Engineer: What is the target?

Analyst: The signal recognition particle 19 kDa protein from Methanomicrobiaceae, or possibly one domain of it. The site spans helices, strands and loops, and is rich in arginine and lysine.

Engineer: Here is the target sequence: MKKELVIYPCYFDQKLKRSEGRRVPKDLAVQSPDLNLIVSAVKKAGLNPVVEEKSHPAFWLEKKGRVRVKYLGPKEELLKKIAAGIGAK

And the starting minibinder, 67 residues long: MSKARMDRLYDKYLNMVKAGVKAGRDSEEVMEEIYESLTDPDEKMALLLLYNPIMDQAEEFERRMNQ

A model of the two together, with the target as the first chain:
Amino acid sequence: MKKELVIYPCYFDQKLKRSEGRRVPKDLAVQSPDLNLIVSAVKKAGLNPVVEEKSHPAFWLEKKGRVRVKYLGPKEELLKKIAAGIGAK
Amino acid sequence: MSKARMDRLYDKYLNMVKAGVKAGRDSEEVMEEIYESLTDPDEKMALLLLYNPIMDQAEEFERRMNQ
Repeated sequence: MKKELVIYPCYFDQKLKRSEGRRVPKDLAVQSPDLNLIVSAVKKAGLNPVVEEKSHPAFWLEKKGRVRVKYLGPKEELLKKIAAGIGAK
Repeated sequence: MSKARMDRLYDKYLNMVKAGVKAGRDSEEVMEEIYESLTDPDEKMALLLLYNPIMDQAEEFERRMNQ
């Protein structure tokens, strides 16, 4: 059964500490990640991104939306795939 | 809000998130469900302050489960 995972742009933001929402190592993070970069990277991984406008209350100032993805595997694995897809350009 | 209450809320929320992850749910979705279920403003604020520490530990828990 595929698990639906929620992905926020802040996960990949090199300017954030992990305590502020970054979820990948800084070496895999980017400057000013936006939703379109995540959507493109998810598609490159052969997955179907679903864009949602919803911002998590913990980051109400960031109001940047999120992506939902059905993924068979650990979330950490998906985040690394997304980071690699963003950085491949 | 006292430190003791914050510590109890941290343990409570983290355990709820771990249970959801064990059942195959996304940790962010579980956190959102918890937040929407709260009626006490102090508890809502506590969840926001504890959000990233809880998510960090939930990620570690999920990683251990997949080993």

How do they meet?

Analyst: Mainly through the binder's helices 2 and 3 and the loop before helix 2, whose acidic side chains pair with target residues such as R18, R23, K54, R66 and K75. All structures and binding outcomes here are computed, not measured.

Engineer: I'm tempted to drop the first trial, E28D with Y51W. Would I miss a better binder?

Analyst: No, predicted binding is about the same. In helix 2, the shorter D28 keeps the hydrogen bond to target Y11 but swaps its salt bridge from target R23 to K75. In helix 3, W51 still lies against target H56 and also reaches P57. The starting design remains the current lead.

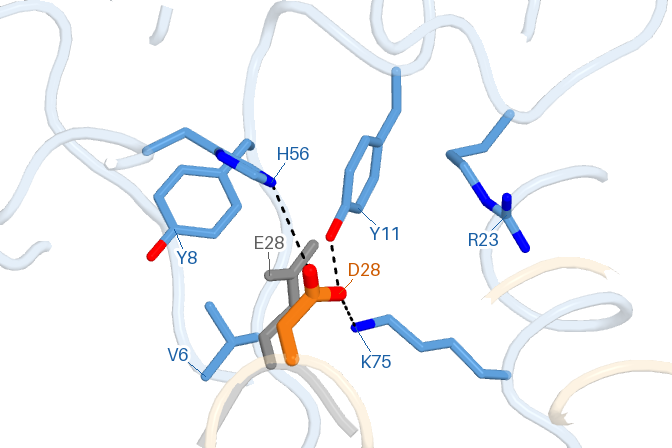
E28D near target Y11, R23 and K75, with the old side chain gray, the new one orange and target residues blue. These views use one predicted model apiece and draw its polar contacts as dashes; the text follows the consensus of the predictions, so the two can differ.

Engineer: Would you keep Y51E or drop it?

Analyst: Drop it; predicted binding suffers. The tyrosine rested on target H56, and a small charged group may be a poor substitute for that ring. The variant can't be placed reliably, so that is only an inference.

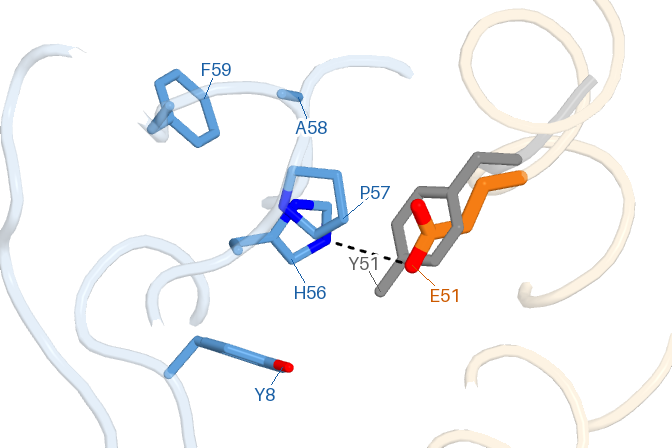
Y51E beside target H56, P57 and F59.

Engineer: Give me a call on Y51R with M55Y: keep, cut, or indifferent?

Analyst: Keep; predicted binding improves, making this the current lead. The binder shifts. R51 leaves target H56, hydrogen-bonds to the backbone of target S19 and meets target F59, despite the like charge of target R23 nearby. Further along helix 3, Y55 lies against that arginine, which methionine only grazed. Aromatic rings suit arginine's flat end, but neither mutation can claim the gain alone.

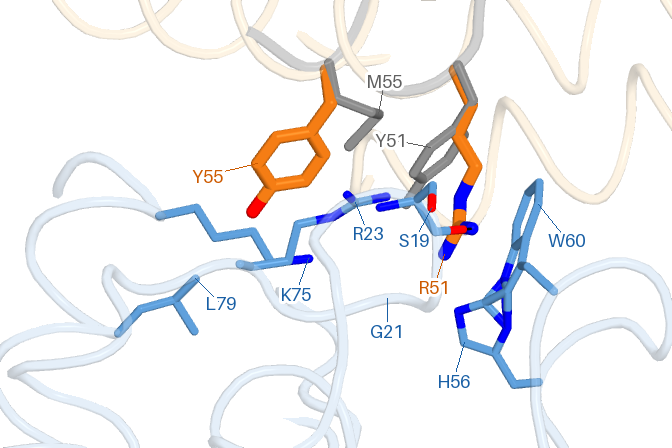
Y51R and M55Y near target S19, R23 and H56, with the old binder laid onto the new pose.

Engineer: If I drop E32D, am I missing a better binder?

Analyst: Yes, keep it; it is predicted to bind better and becomes the current lead. This helix 2 acid retains its hydrogen bond to target Y8 and salt bridge to R66, giving up the K54 bridge and touching P57. Binder Y35 also reaches target P57, and binder R51 settles against target H56. The shorter side chain may let the surfaces sit closer.

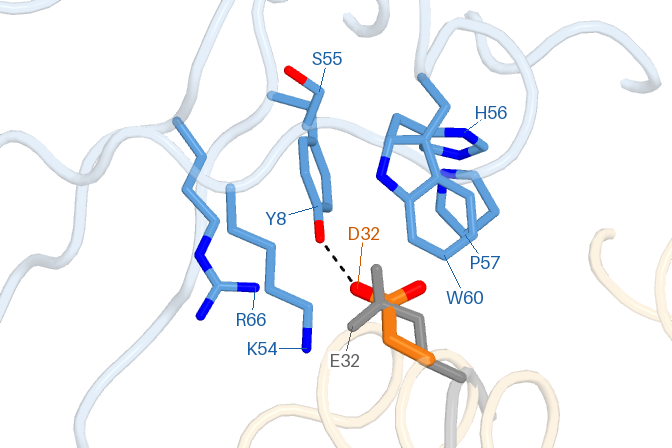
E32D among target Y8, K54, P57 and R66.

Engineer: Keep or drop E28D with E29V?

Analyst: Keep it; predicted binding improves greatly. D28 holds target Y11 and now bridges both R23 and K75, where glutamate bridged only R23. Its neighbor V29 sheds the salt bridges to target R66 and R68 but stays against V6, a natural partner for a nonpolar side chain. The mutations share the credit, and both join the current lead.

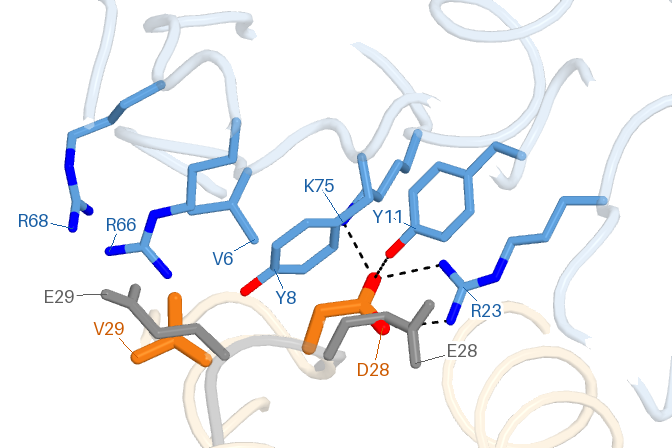
E28D and E29V near target V6, Y11, R23 and K75.

Engineer: Your call on Y55F?

Analyst: Cut; predicted binding worsens sharply, with no dependable placement. Y55 lies against target R23 and K75 and hydrogen-bonds to the backbone of E76. Phenylalanine lacks the hydroxyl, so a ring this large may need a polar tip to be accommodated here.

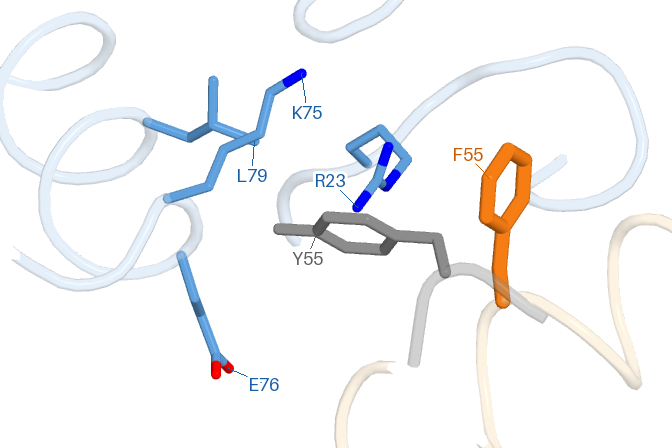
Y55F near target R23, K75 and E76.

Engineer: Would dropping E36P with L49Q cost me a better binder?

Analyst: No, predicted binding falls steeply, and the complex is uncertain. Proline removes the acid that paired with target K54 and could distort helix 2. L49, in helix 3, only brushed target S19, though it may support the binder's fold. Either mutation could be responsible.

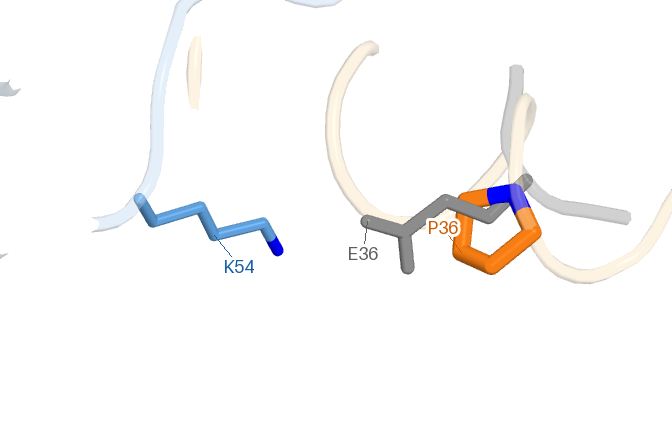
E36P beside target K54.

Engineer: Would you keep R51Y with M65I?

Analyst: Drop it; predicted binding suffers badly. Y51 touches target H56, as arginine did, and adds P57. However, binder D28 loses its bridge to target R23, and binder D32 its hydrogen bond to target Y8. Position 65, late in helix 3, makes no lasting target contact in either form, which puts suspicion on position 51.

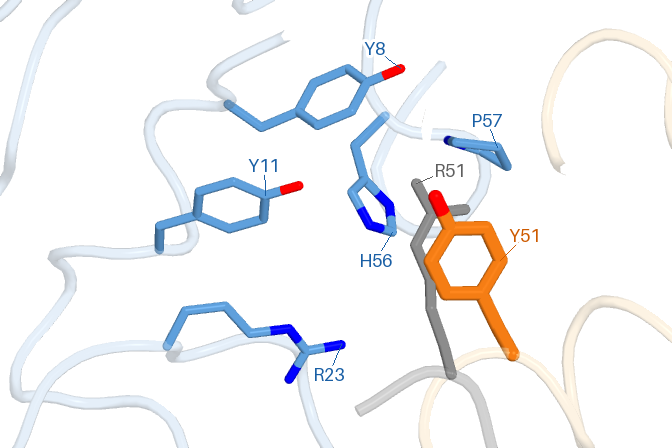
R51Y near target R23, H56 and P57.

Engineer: Keep, cut, or indifferent on G24A?

Analyst: Cut; predicted binding is far worse, and no convincing pose emerges. This loop glycine hardly reaches target K3, so contacts don't explain it. The loop may need a backbone shape that glycine adopts more easily.

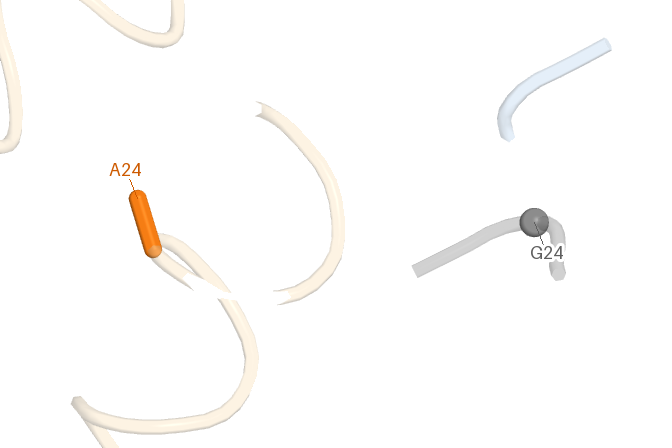
G24A, with the variant laid onto the earlier design's pose and no target residue close enough to draw.

Engineer: I'm tempted to drop R51Y on its own. Would I miss anything?

Analyst: No, predicted binding declines steeply even without M65I. Tyrosine keeps the contact with target H56, but binder D32 again loses target Y8, and binder L48 loses target A58. Arginine seems to support the surrounding fit, which outweighs its proximity to the positive target R23.

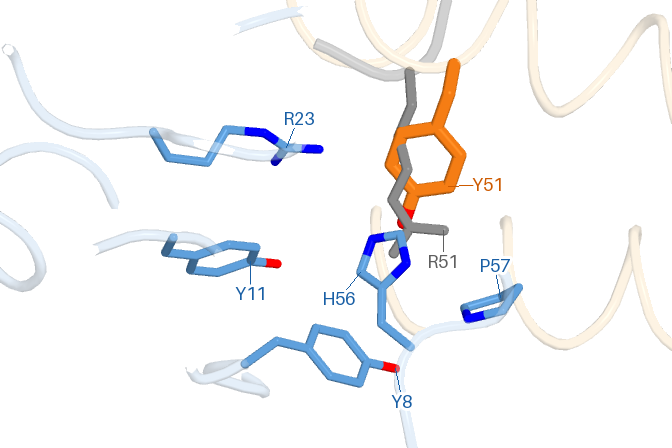
R51Y near target Y8, R23 and H56.

Engineer: Keep or drop R51K?

Analyst: Drop it; predicted binding suffers severely, with no trustworthy pose. Lysine preserves the charge, so charge alone appears insufficient. Arginine's reach and flat guanidinium group may be what fits beside target H56.

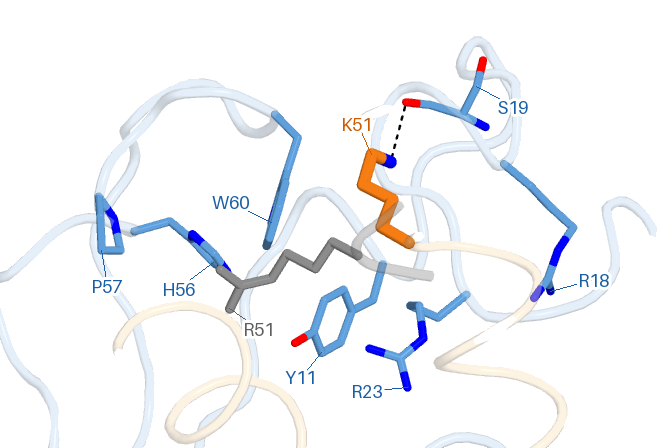
R51K near target R23, H56 and P57.

Engineer: Give me a call on R25K with L49T.

Analyst: Cut; predicted binding worsens greatly, and the placement is uncertain. R25, in the loop, had no stable target contact, and L49 only skimmed target S19, so the interface offers little explanation. Both trials replacing L49 fare poorly, hinting at a structural role, but neither isolates it.

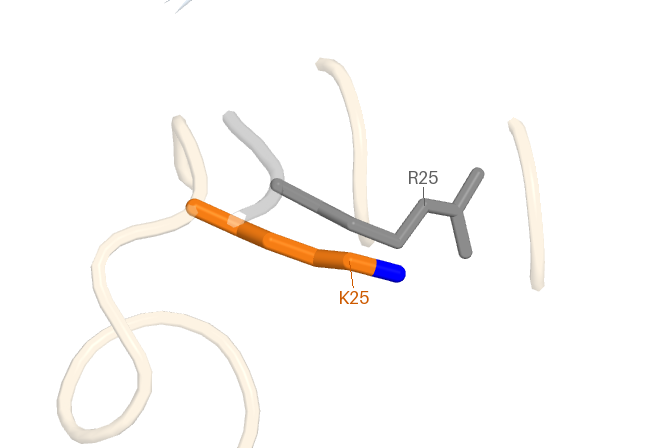
R25K, with no target residue close enough to draw.

Engineer: Would I miss a better binder by dropping D28Q?

Analyst: No, it is predicted to bind far worse. Glutamine keeps the hydrogen bond to target Y11 and touches V6 and Y8, but being neutral, it forfeits the salt bridges to target R23 and K75. Negative charge appears to matter between those basic residues.

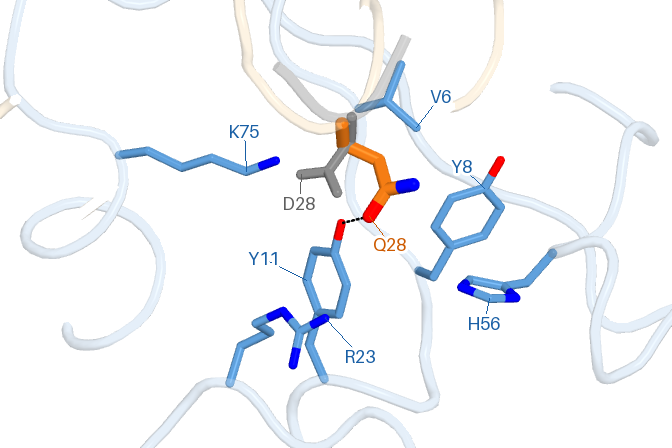
D28Q among target Y11, R23 and K75.

Engineer: Would you keep R25Q with R51H?

Analyst: Drop it; predicted binding suffers heavily. Position 25 still has no steady partner. The shorter H51 loses target H56 and only skirts the stretch from R18 to R23, while binder Y55 loses target K75 and E76. That fits a preference for arginine at 51, though R25Q may contribute.

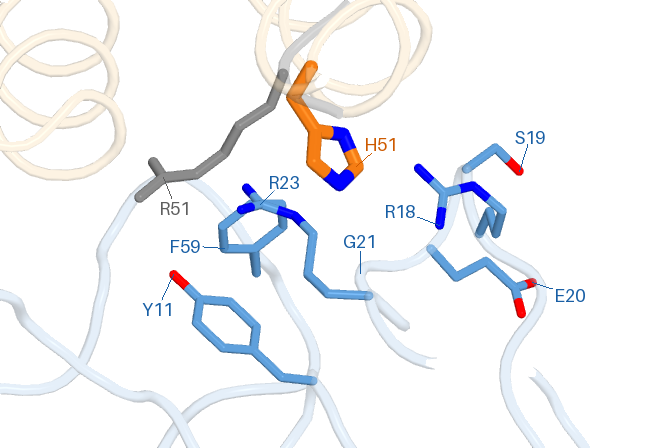
R51H near target R18, S19, G21 and R23.

Engineer: Keep, cut, or indifferent on Y55L with D56E?

Analyst: Indifferent; predicted binding is flat, so the current lead stays. Leucine gives up tyrosine's packing and hydrogen bond, only grazing target Y11 and R23. Next to it, the longer binder E56 keeps the salt bridge to target R18 and adds R23. That may compensate, or leucine may simply fit more easily than phenylalanine. Either way, tyrosine is not indispensable.

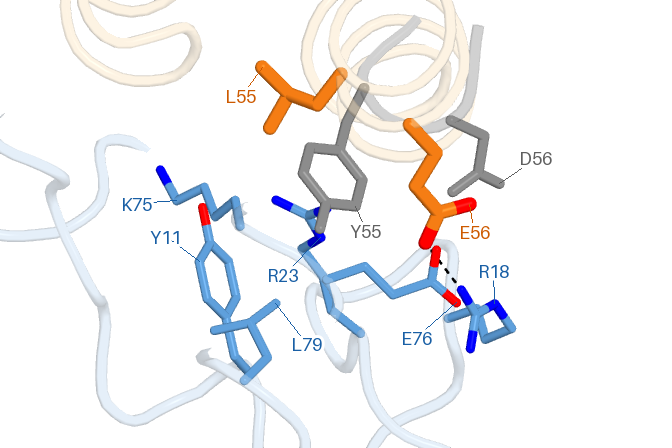
Y55L and D56E near target Y11, R18 and R23.

Engineer: I'm tempted to drop D26E with Y55E. Would I miss a better binder?

Analyst: No, predicted binding drops sharply. In the loop, E26 still bridges target K75 but loses aspartate's hydrogen bond to the backbone of target V6, perhaps through its extra length. E55 touches target R23 but loses K75 and the backbone of E76. More acid doesn't automatically suit a basic site, though the blame can't be divided.

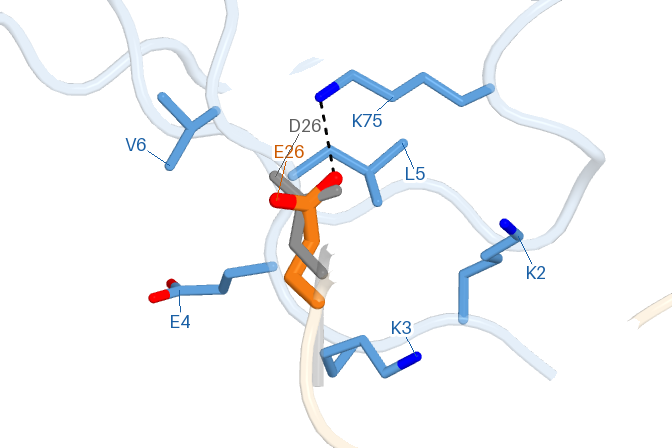
D26E near target K3, L5, V6 and K75.

Engineer: Which design is best overall?

Analyst: The one carrying E28D, E29V, E32D, Y51R and M55Y. It is predicted to bind far better than the start, with a confidently modelled interface: MSKARMDRLYDKYLNMVKAGVKAGRDSDVVMDEIYESLTDPDEKMALLLLRNPIYDQAEEFERRMNQ

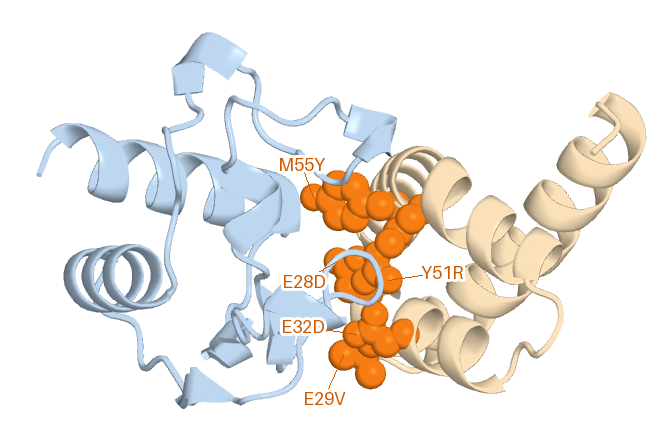
The whole final complex, with the target pale blue, the binder pale orange and side chains that differ from the start as orange spheres.

Engineer: So what does this target want from a binder?

Analyst: The predictions favor short, well-placed acids: binder D26 at target K75 and the V6 backbone, D28 at target Y11, R23 and K75, and D32 at target Y8 and R66. Alongside D28, they favor a nonpolar valine at binder position 29, against target V6.

In helix 3, they favor arginine at 51, against target H56, and tyrosine at 55, across target R23 and K75, although leucine there is tolerated together with D56E. Binder E36, D56 and R63 supply further salt bridges to target K54, R18 and E76, respectively.

They argue against neutralizing position 28, replacing R51 even with lysine, putting phenylalanine at 55, or swapping the loop's G24 for alanine. Proline in helix 2, polar replacements for L49, and glutamates at 26 and 55 also look risky, though that evidence comes only from paired mutations.